Biochemist: How does a binder grip a patch made mostly of loops, where prolines and an exposed tryptophan offer nonpolar surface right beside charged arginines? That is the problem on retinoic acid receptor responder protein 2, and we start from a 75-residue minibinder.

Target: MCRKEMRQLLLPLALWLSALGPTGTGGDELSVPQQRGLQVALEKFHNHPPVQWAFKETGVDTASDTSFPGGTFVRLEFGLQQTSCRKKDWRNTECKVKPNGRKRNCLACIKFDSKDRILKQMIHCPIGPPWSQRDPEGQQETQCTQVERAGEEPQSFYFPGTYAFSRSHSSG

Starting binder: QLLLGLSEEELEEEEERIMRKMEQHLEYFVRNYEEDDFNEIAAQLAERVPGSRRLRRFLRRQRRRFRRRKRARAQ

In silico complex, binder last:
């Protein structure tokens, strides 16, 4: 009953999306698969054993979702900032970002099957000085590509809309 | 897994680089990070050379040094 003021406030994600992307798309910047992907990524982040605190998403820098025969691939780049809550409370909308809280920049890649089950996922939210955050071999992009290909046939020639390119590989 | 594509020699070089950098920057970590952050940074670095018992032992030693110096600064 004392939560009626909460329903008059915009939902955290909806309000947050409107504040981050007032580009004329209205209040809904993230698609449904992208919103689902963000929640999955936040859950995976907070389940990582070294993480002790709850972090709140502070903005989505890029977001995409792509349909494949094997499912839907979601790619997100977003910011996090530490709150004063412990990680088990990360879903609590009352947790406030600390003004000087630790900030993180994250890449998340998630593949959903046709029933919205997770086939594969990765999240990379490095911390520390720049030398400790390096990805010199581009390994996070390689991992993200592996997520994208999860559930797909080894030959993408089976994709609808790629037409009959599969004919060119009969020599195997 | 950040180690896909690295040779055994490259892994040893990365291990040595990590150890050198952690040694050189211990004071910086003490001033700029809390213990929870330091532990997460160390775990992140250990994953770059998974299976290196030498690196994991080194990082445990650095954690003890970090805690000791953090306590000393709190006085």
């Amino acid at each position: 009953m004392c939560r009626k003021e909460m329903r008059q406030l915009l939902l955290p994600l909806a309000l947050w999306l409107s504040a981050l992307g007032p580009t004329g798309t209205g209040g809904d910047e993230l698609s449904v698969p992208q919103q689902r992907g963000l929640q999955v990524a936040l859950e995976k982040f907070h389940n990582h054993p070294p993480v002790q605190w709850a972090f709140k998403e502070t903005g989505v820098d890029t977001a995409s979702d792509t349909s494949f025969p094997g499912g839907t691939f979601v790619r997100l780049e977003f910011g996090l900032q530490q709150t004063s809550c412990r990680k088990k409370d990360w879903r609590n909308t009352e947790c406030k970002v600390k003004p000087n809280g630790r900030k993180r920049n994250c890449l998340a890649c998630i593949k959903f099957d046709s029933k919205d089950r997770i086939l594969k996922q990765m999240i990379h939210c490095p911390i520390g000085p720049p030398w400790s955050q390096r990805d010199p071999e581009g390994q996070q992009e390689t991992q993200c590509t592996q997520v994208e290909r999860a559930g797909e046939e080894p030959q993408s020639f089976y994709f609808p809309g790629t037409y009959a390119f599969s004919r060119s590989h009969s020599s195997g | 897994q950040l180690l896909l594509g690295l040779s055994e020699e490259e892994l040893e070089e990365e291990e040595e680089r990590i150890m050198r950098k952690m040694e050189q920057h211990l004071e910086y970590f003490v001033r700029n990070y809390e213990e929870d952050d330091f532990n997460e940074i160390a775990a992140q670095l250990a994953e770059r050379v998974p299976g290196s018992r030498r690196l994991r032992r080194f990082l445990r030693r650095q954690r003890r040094r970090f805690r000791r110096r953090k306590r000393a600064r709190a006085q």

Structural biologist: Every structure and binding effect here is computed, not measured, and may be mistaken. Each mutant is built on and compared with the incumbent, the best design so far.

Biochemist: In the binder's first helix, Phe29 rests against target Pro129 and Trp131. What does Phe29 to Trp do?

Structural biologist: Predicted affinity falls. Tryptophan meets the same partners, so the contacts don't explain the loss; perhaps the larger ring fits less comfortably.

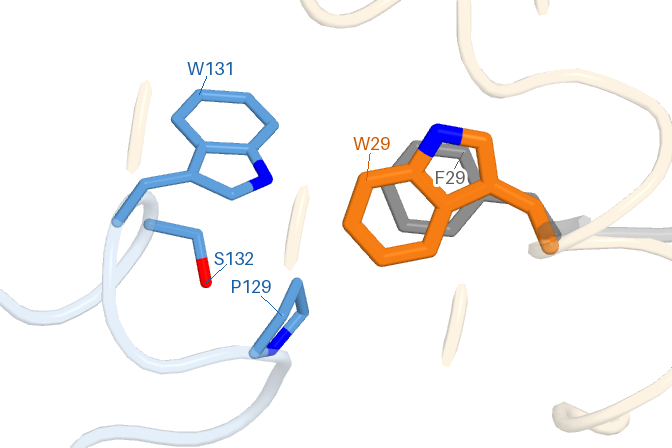
Phe29 to Trp beside target Pro129, Trp131 and Ser132, with the old side chain gray, the new one orange and target residues blue. Here and below, any dashes link polar atoms that lie close in one sampled model; the text goes by what most predictions agree on, which may be fewer bonds.

Biochemist: Binder Glu40, in the second helix, touches target Pro50 and Ile127 and forms a salt bridge with Arg104. What about Glu40 to Asp?

Structural biologist: A large predicted loss, with no reliable bound arrangement. Aspartate keeps the charge but is one carbon shorter, so reach probably matters.

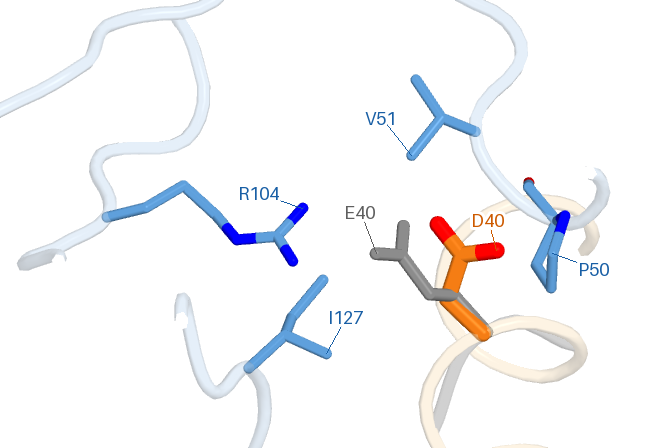
Glu40 to Asp, overlaid on the incumbent's pose, near target Pro50, Arg104 and Ile127.

Biochemist: Further along that helix, Arg48 hydrogen-bonds to the backbone of target Ser132. And Arg48 to Leu?

Structural biologist: Predicted affinity falls steeply, and the binder's placement becomes uncertain. Leucine's side chain cannot donate a hydrogen bond, which may be the cause.

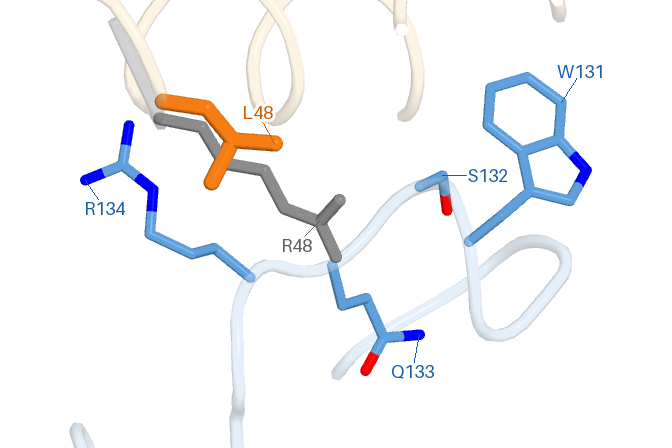
Arg48 to Leu beside target Trp131, Ser132, Gln133 and Arg134.

Biochemist: Back at the binder's salt bridge to target Arg104, how does Glu40 to Arg fare?

Structural biologist: The predicted loss is large, and no convincing complex emerges. Reversing the charge plausibly turns attraction into repulsion.

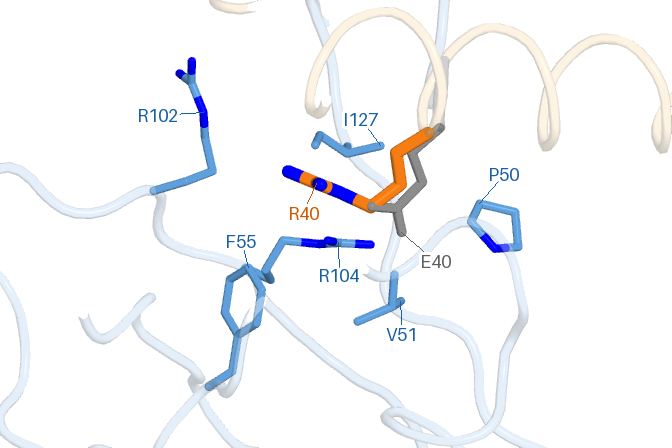
Glu40 to Arg, overlaid on the incumbent's pose, near target Pro50, Arg102, Arg104 and Ile127.

Biochemist: And Glu40 to Gln, at the same bridge?

Structural biologist: Another large predicted loss, again without a trustworthy pose. Glutamine has the length but lacks the charge. Together, these swaps suggest the position needs both.

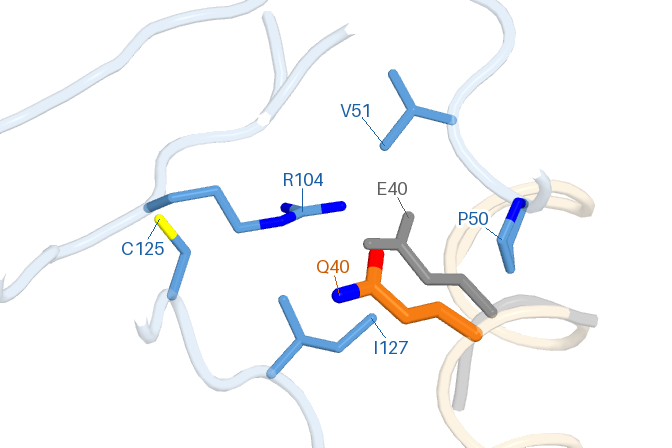
Glu40 to Gln near target Pro50, Arg104 and Ile127.

Biochemist: Ala43, in the binder's second helix, only grazes target Pro50. What comes of Ala43 to Tyr?

Structural biologist: A predicted gain, making this the incumbent. Tyrosine lies against target Pro49 and Pro50, probably helping because aromatic faces pair well with proline rings. Binder Asp36 and Asp37 also gain salt bridges to target Arg102 and Arg104, respectively, while binder Gln44 trades a hydrogen bond to the target backbone at Ser132 for one at Cys125.

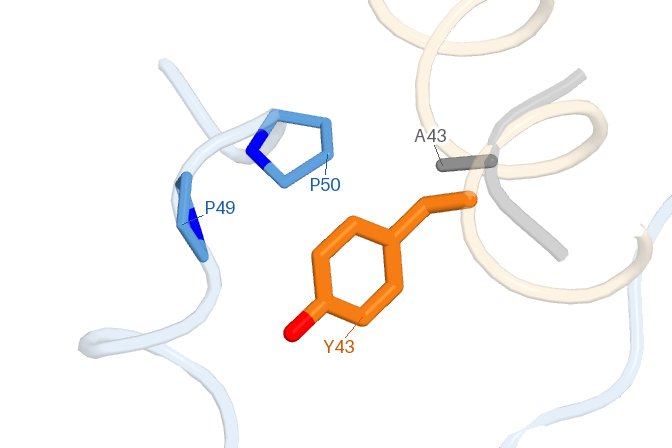
Ala43 to Tyr beside target Pro49 and Pro50.

Biochemist: Asp37, early in that helix, now pairs with both those arginines and touches target Ile127. What about Asp37 to Glu?

Structural biologist: Predicted affinity rises, and the swap is kept. Glutamate retains target Arg102 and Ile127 but gives up Arg104. Binder Tyr43 adds target His48, while binder Glu40 leaves Ile127. The extra length may seat the helix better, though the contacts offer no clear explanation.

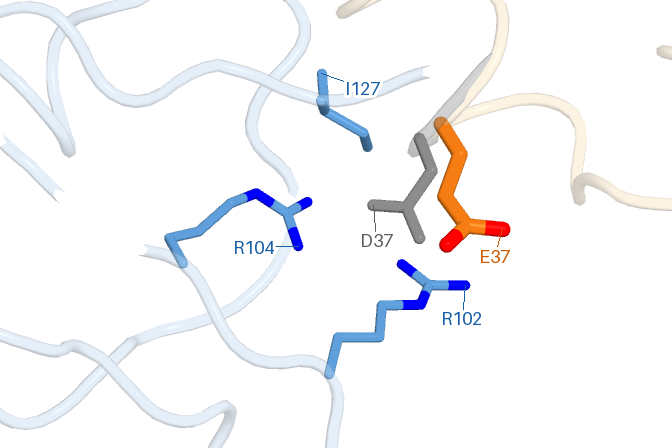
Asp37 to Glu near target Arg102, Arg104 and Ile127.

Biochemist: Its neighbor Asp36 touches target Gln52 and bridges to Arg102. What happens with Asp36 to Ile?

Structural biologist: Predicted affinity falls sharply, leaving no dependable pose. A branched, nonpolar side chain probably suits these polar partners poorly.

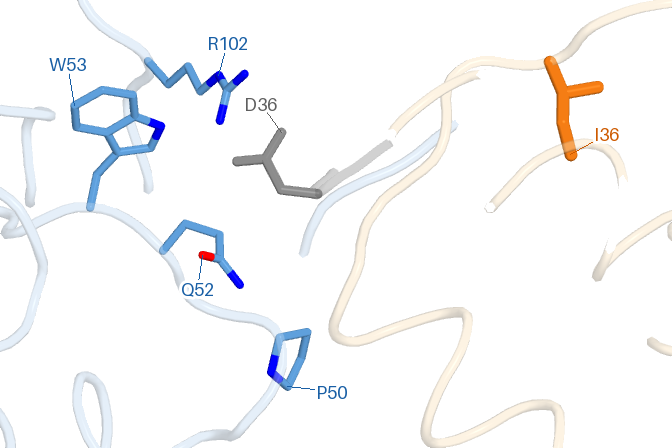
Asp36 to Ile, overlaid on the incumbent's pose, near target Gln52, Trp53 and Arg102.

Biochemist: Leu45, in the binder's second helix, sits against target Trp131 and Ser132. And Leu45 to Pro?

Structural biologist: That brings a large predicted loss, and the binder cannot be placed with confidence. Proline lacks a backbone amide hydrogen and likely disrupts the helix.

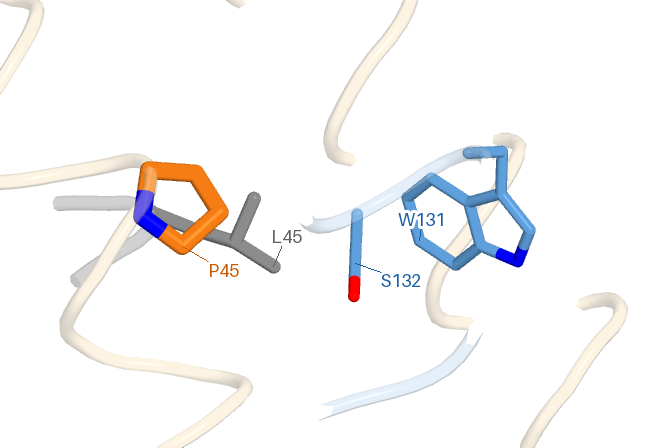
Leu45 to Pro, overlaid on the incumbent's pose, beside target Trp131 and Ser132.

Biochemist: What about Leu45 to Arg, facing those same residues?

Structural biologist: Predicted affinity is about level, so leucine stays. Arginine hydrogen-bonds to the side chain and backbone of target Ser132 but no longer touches Trp131, and binder Arg48 loses a bond to the backbone of target Arg134. The changes may cancel.

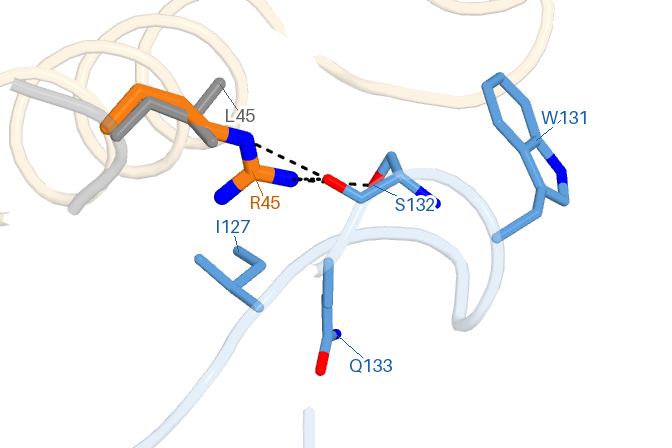
Leu45 to Arg near target Ile127, Trp131, Ser132 and Gln133.

Biochemist: Binder Tyr43 covers target His48, Pro49 and Pro50. How does Tyr43 to Gln compare?

Structural biologist: It gives a large predicted loss. Glutamine makes no lasting contact with the target, supporting the idea that this patch rewards a broad ring.

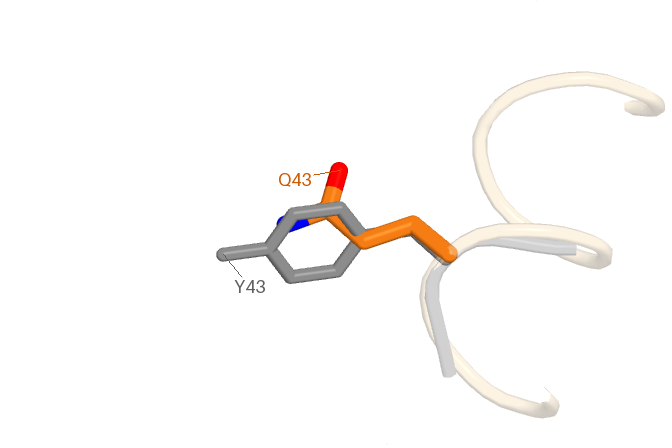
Tyr43 to Gln, with the old binder overlaid on the new pose and no target residue close enough to draw.

Biochemist: Tyr33, in the loop between those binder helices, leans on target Gly128 and Pro129. What does Tyr33 to Leu do?

Structural biologist: Predicted affinity falls. Leucine merely brushes target Arg102, and binder Tyr28 also comes off target Pro129. A flat ring may fit the glycine-proline stretch better than a branched chain.

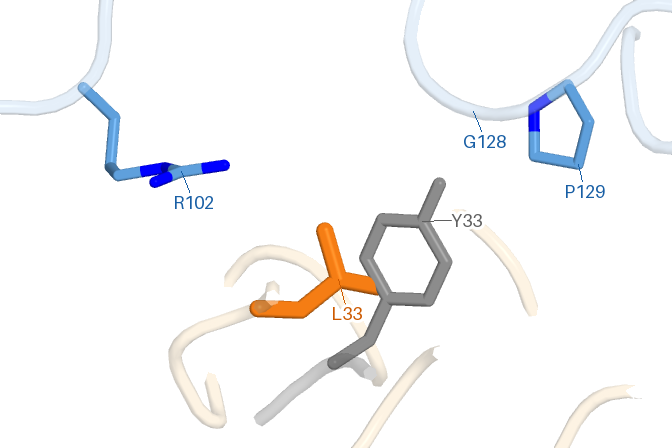
Tyr33 to Leu near target Arg102, Gly128 and Pro129.

Biochemist: Gln44, in the binder's second helix, hydrogen-bonds to the target backbone at Cys125 and Ile127. And Gln44 to Asn?

Structural biologist: This mutant becomes the incumbent with a predicted gain. The binder shifts, and asparagine hydrogen-bonds to target His48 and touches Arg134. Binder Glu40 picks up target His48 and Ile127, and binder Glu47 meets target Arg134, though the binder's Asp36 salt bridge and Arg48 bonds to target Ser132 and Arg134 go. The benefit may come from the whole rearrangement.

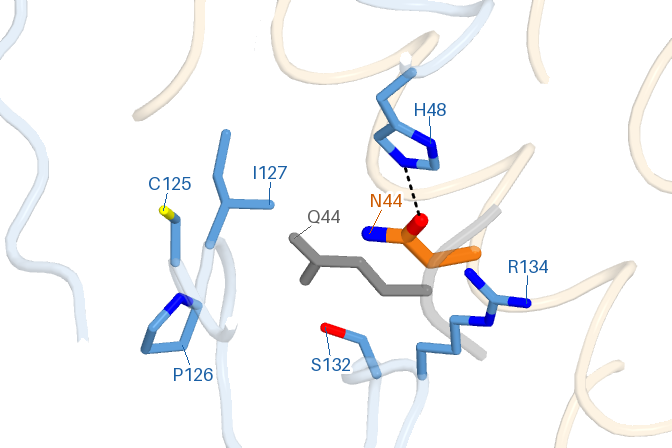
Gln44 to Asn near target His48, Cys125, Ile127 and Arg134.

Biochemist: Binder Tyr33 now rests on target Gly128 alone. What about Tyr33 to Gln?

Structural biologist: Predicted affinity falls a long way. Glutamine hardly reaches target Arg102, and the pose moves: binder Lys21 and His25 lose their packing against target Trp131, and binder Phe29 leaves target Pro129. The tyrosine may help position the first helix.

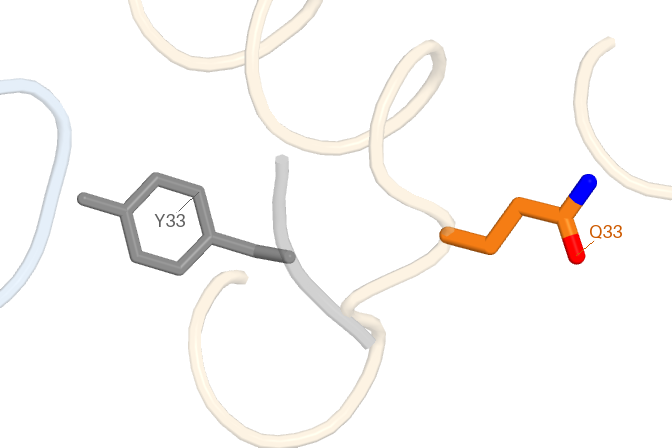
Tyr33 to Gln, with the old binder overlaid on the new pose and no target residue near enough to show.

Biochemist: His25, in that first helix, lies against target Trp131. What follows from His25 to Asp?

Structural biologist: Little predicted change, so histidine stays. Aspartate hydrogen-bonds to that tryptophan, perhaps offsetting the lost packing, while binder Glu47 and Arg48 slip off target Arg134.

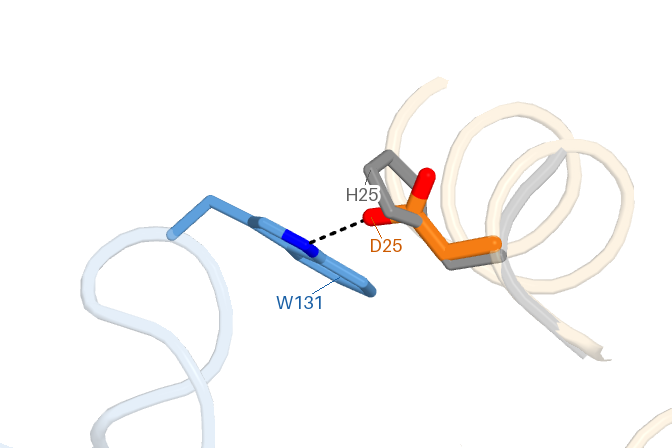
His25 to Asp beside target Trp131.

Biochemist: Binder Lys21, a turn earlier, also touches target Trp131. And Lys21 to Asn?

Structural biologist: Predicted affinity is essentially unchanged, and the incumbent stands. Binder Glu47 loses target Arg134, but asparagine still meets the tryptophan, suggesting that lysine's charge matters little here.

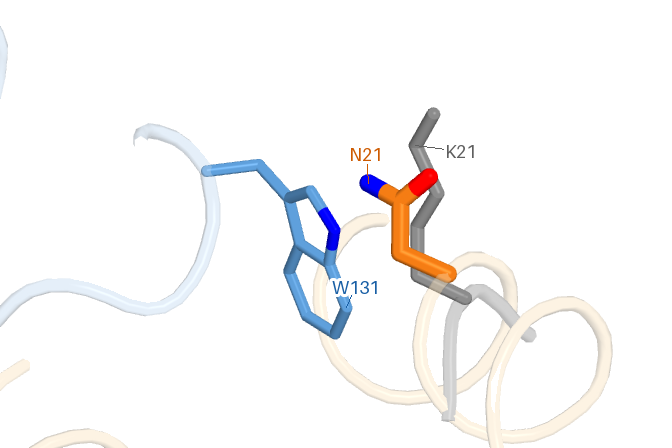
Lys21 to Asn beside target Trp131.

Biochemist: Which design comes out best overall?

Structural biologist: The one carrying Ala43 to Tyr, Asp37 to Glu and Gln44 to Asn. It shows a large predicted gain over the start, with a confidently modelled interface.

Final binder: QLLLGLSEEELEEEEERIMRKMEQHLEYFVRNYEEDEFNEIAYNLAERVPGSRRLRRFLRRQRRRFRRRKRARAQ

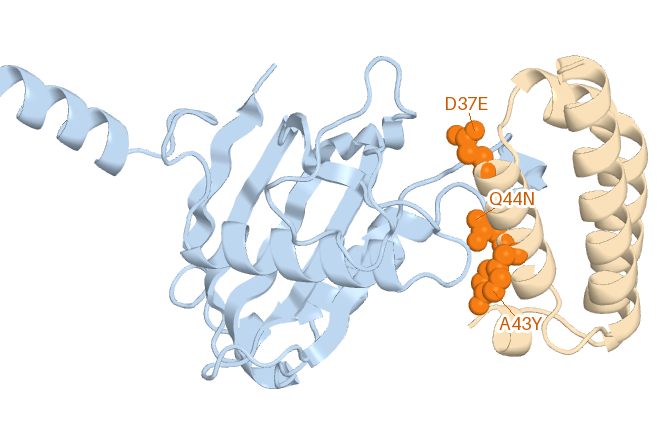
The whole final complex, with the target pale blue, the binder pale orange and side chains that differ from the start as orange spheres.

Biochemist: So what does this target want from a binder?

Structural biologist: The predictions favor acids facing its arginines and aromatic rings on its proline-bearing loops. Binder Glu40 pairs with target Arg104, apparently needing both length and charge, and binder Glu37 pairs with target Arg102. Binder Tyr43 covers target His48 through Pro50, while binder Tyr33 and Phe29 lie along the target stretch from Gly128 to Trp131. They also favor a short amide at binder position 44 for target His48, and arginine at binder position 48 to bond with the target backbone.

Binder positions 21, 25 and 45, around target Trp131, each tolerate a polar swap without a predicted gain. On the binder, the predictions argue against shortening, neutralizing or reversing Glu40, removing the ring at 33 or 43, enlarging Phe29, making Asp36 or Arg48 nonpolar, and putting proline into the helix at 45.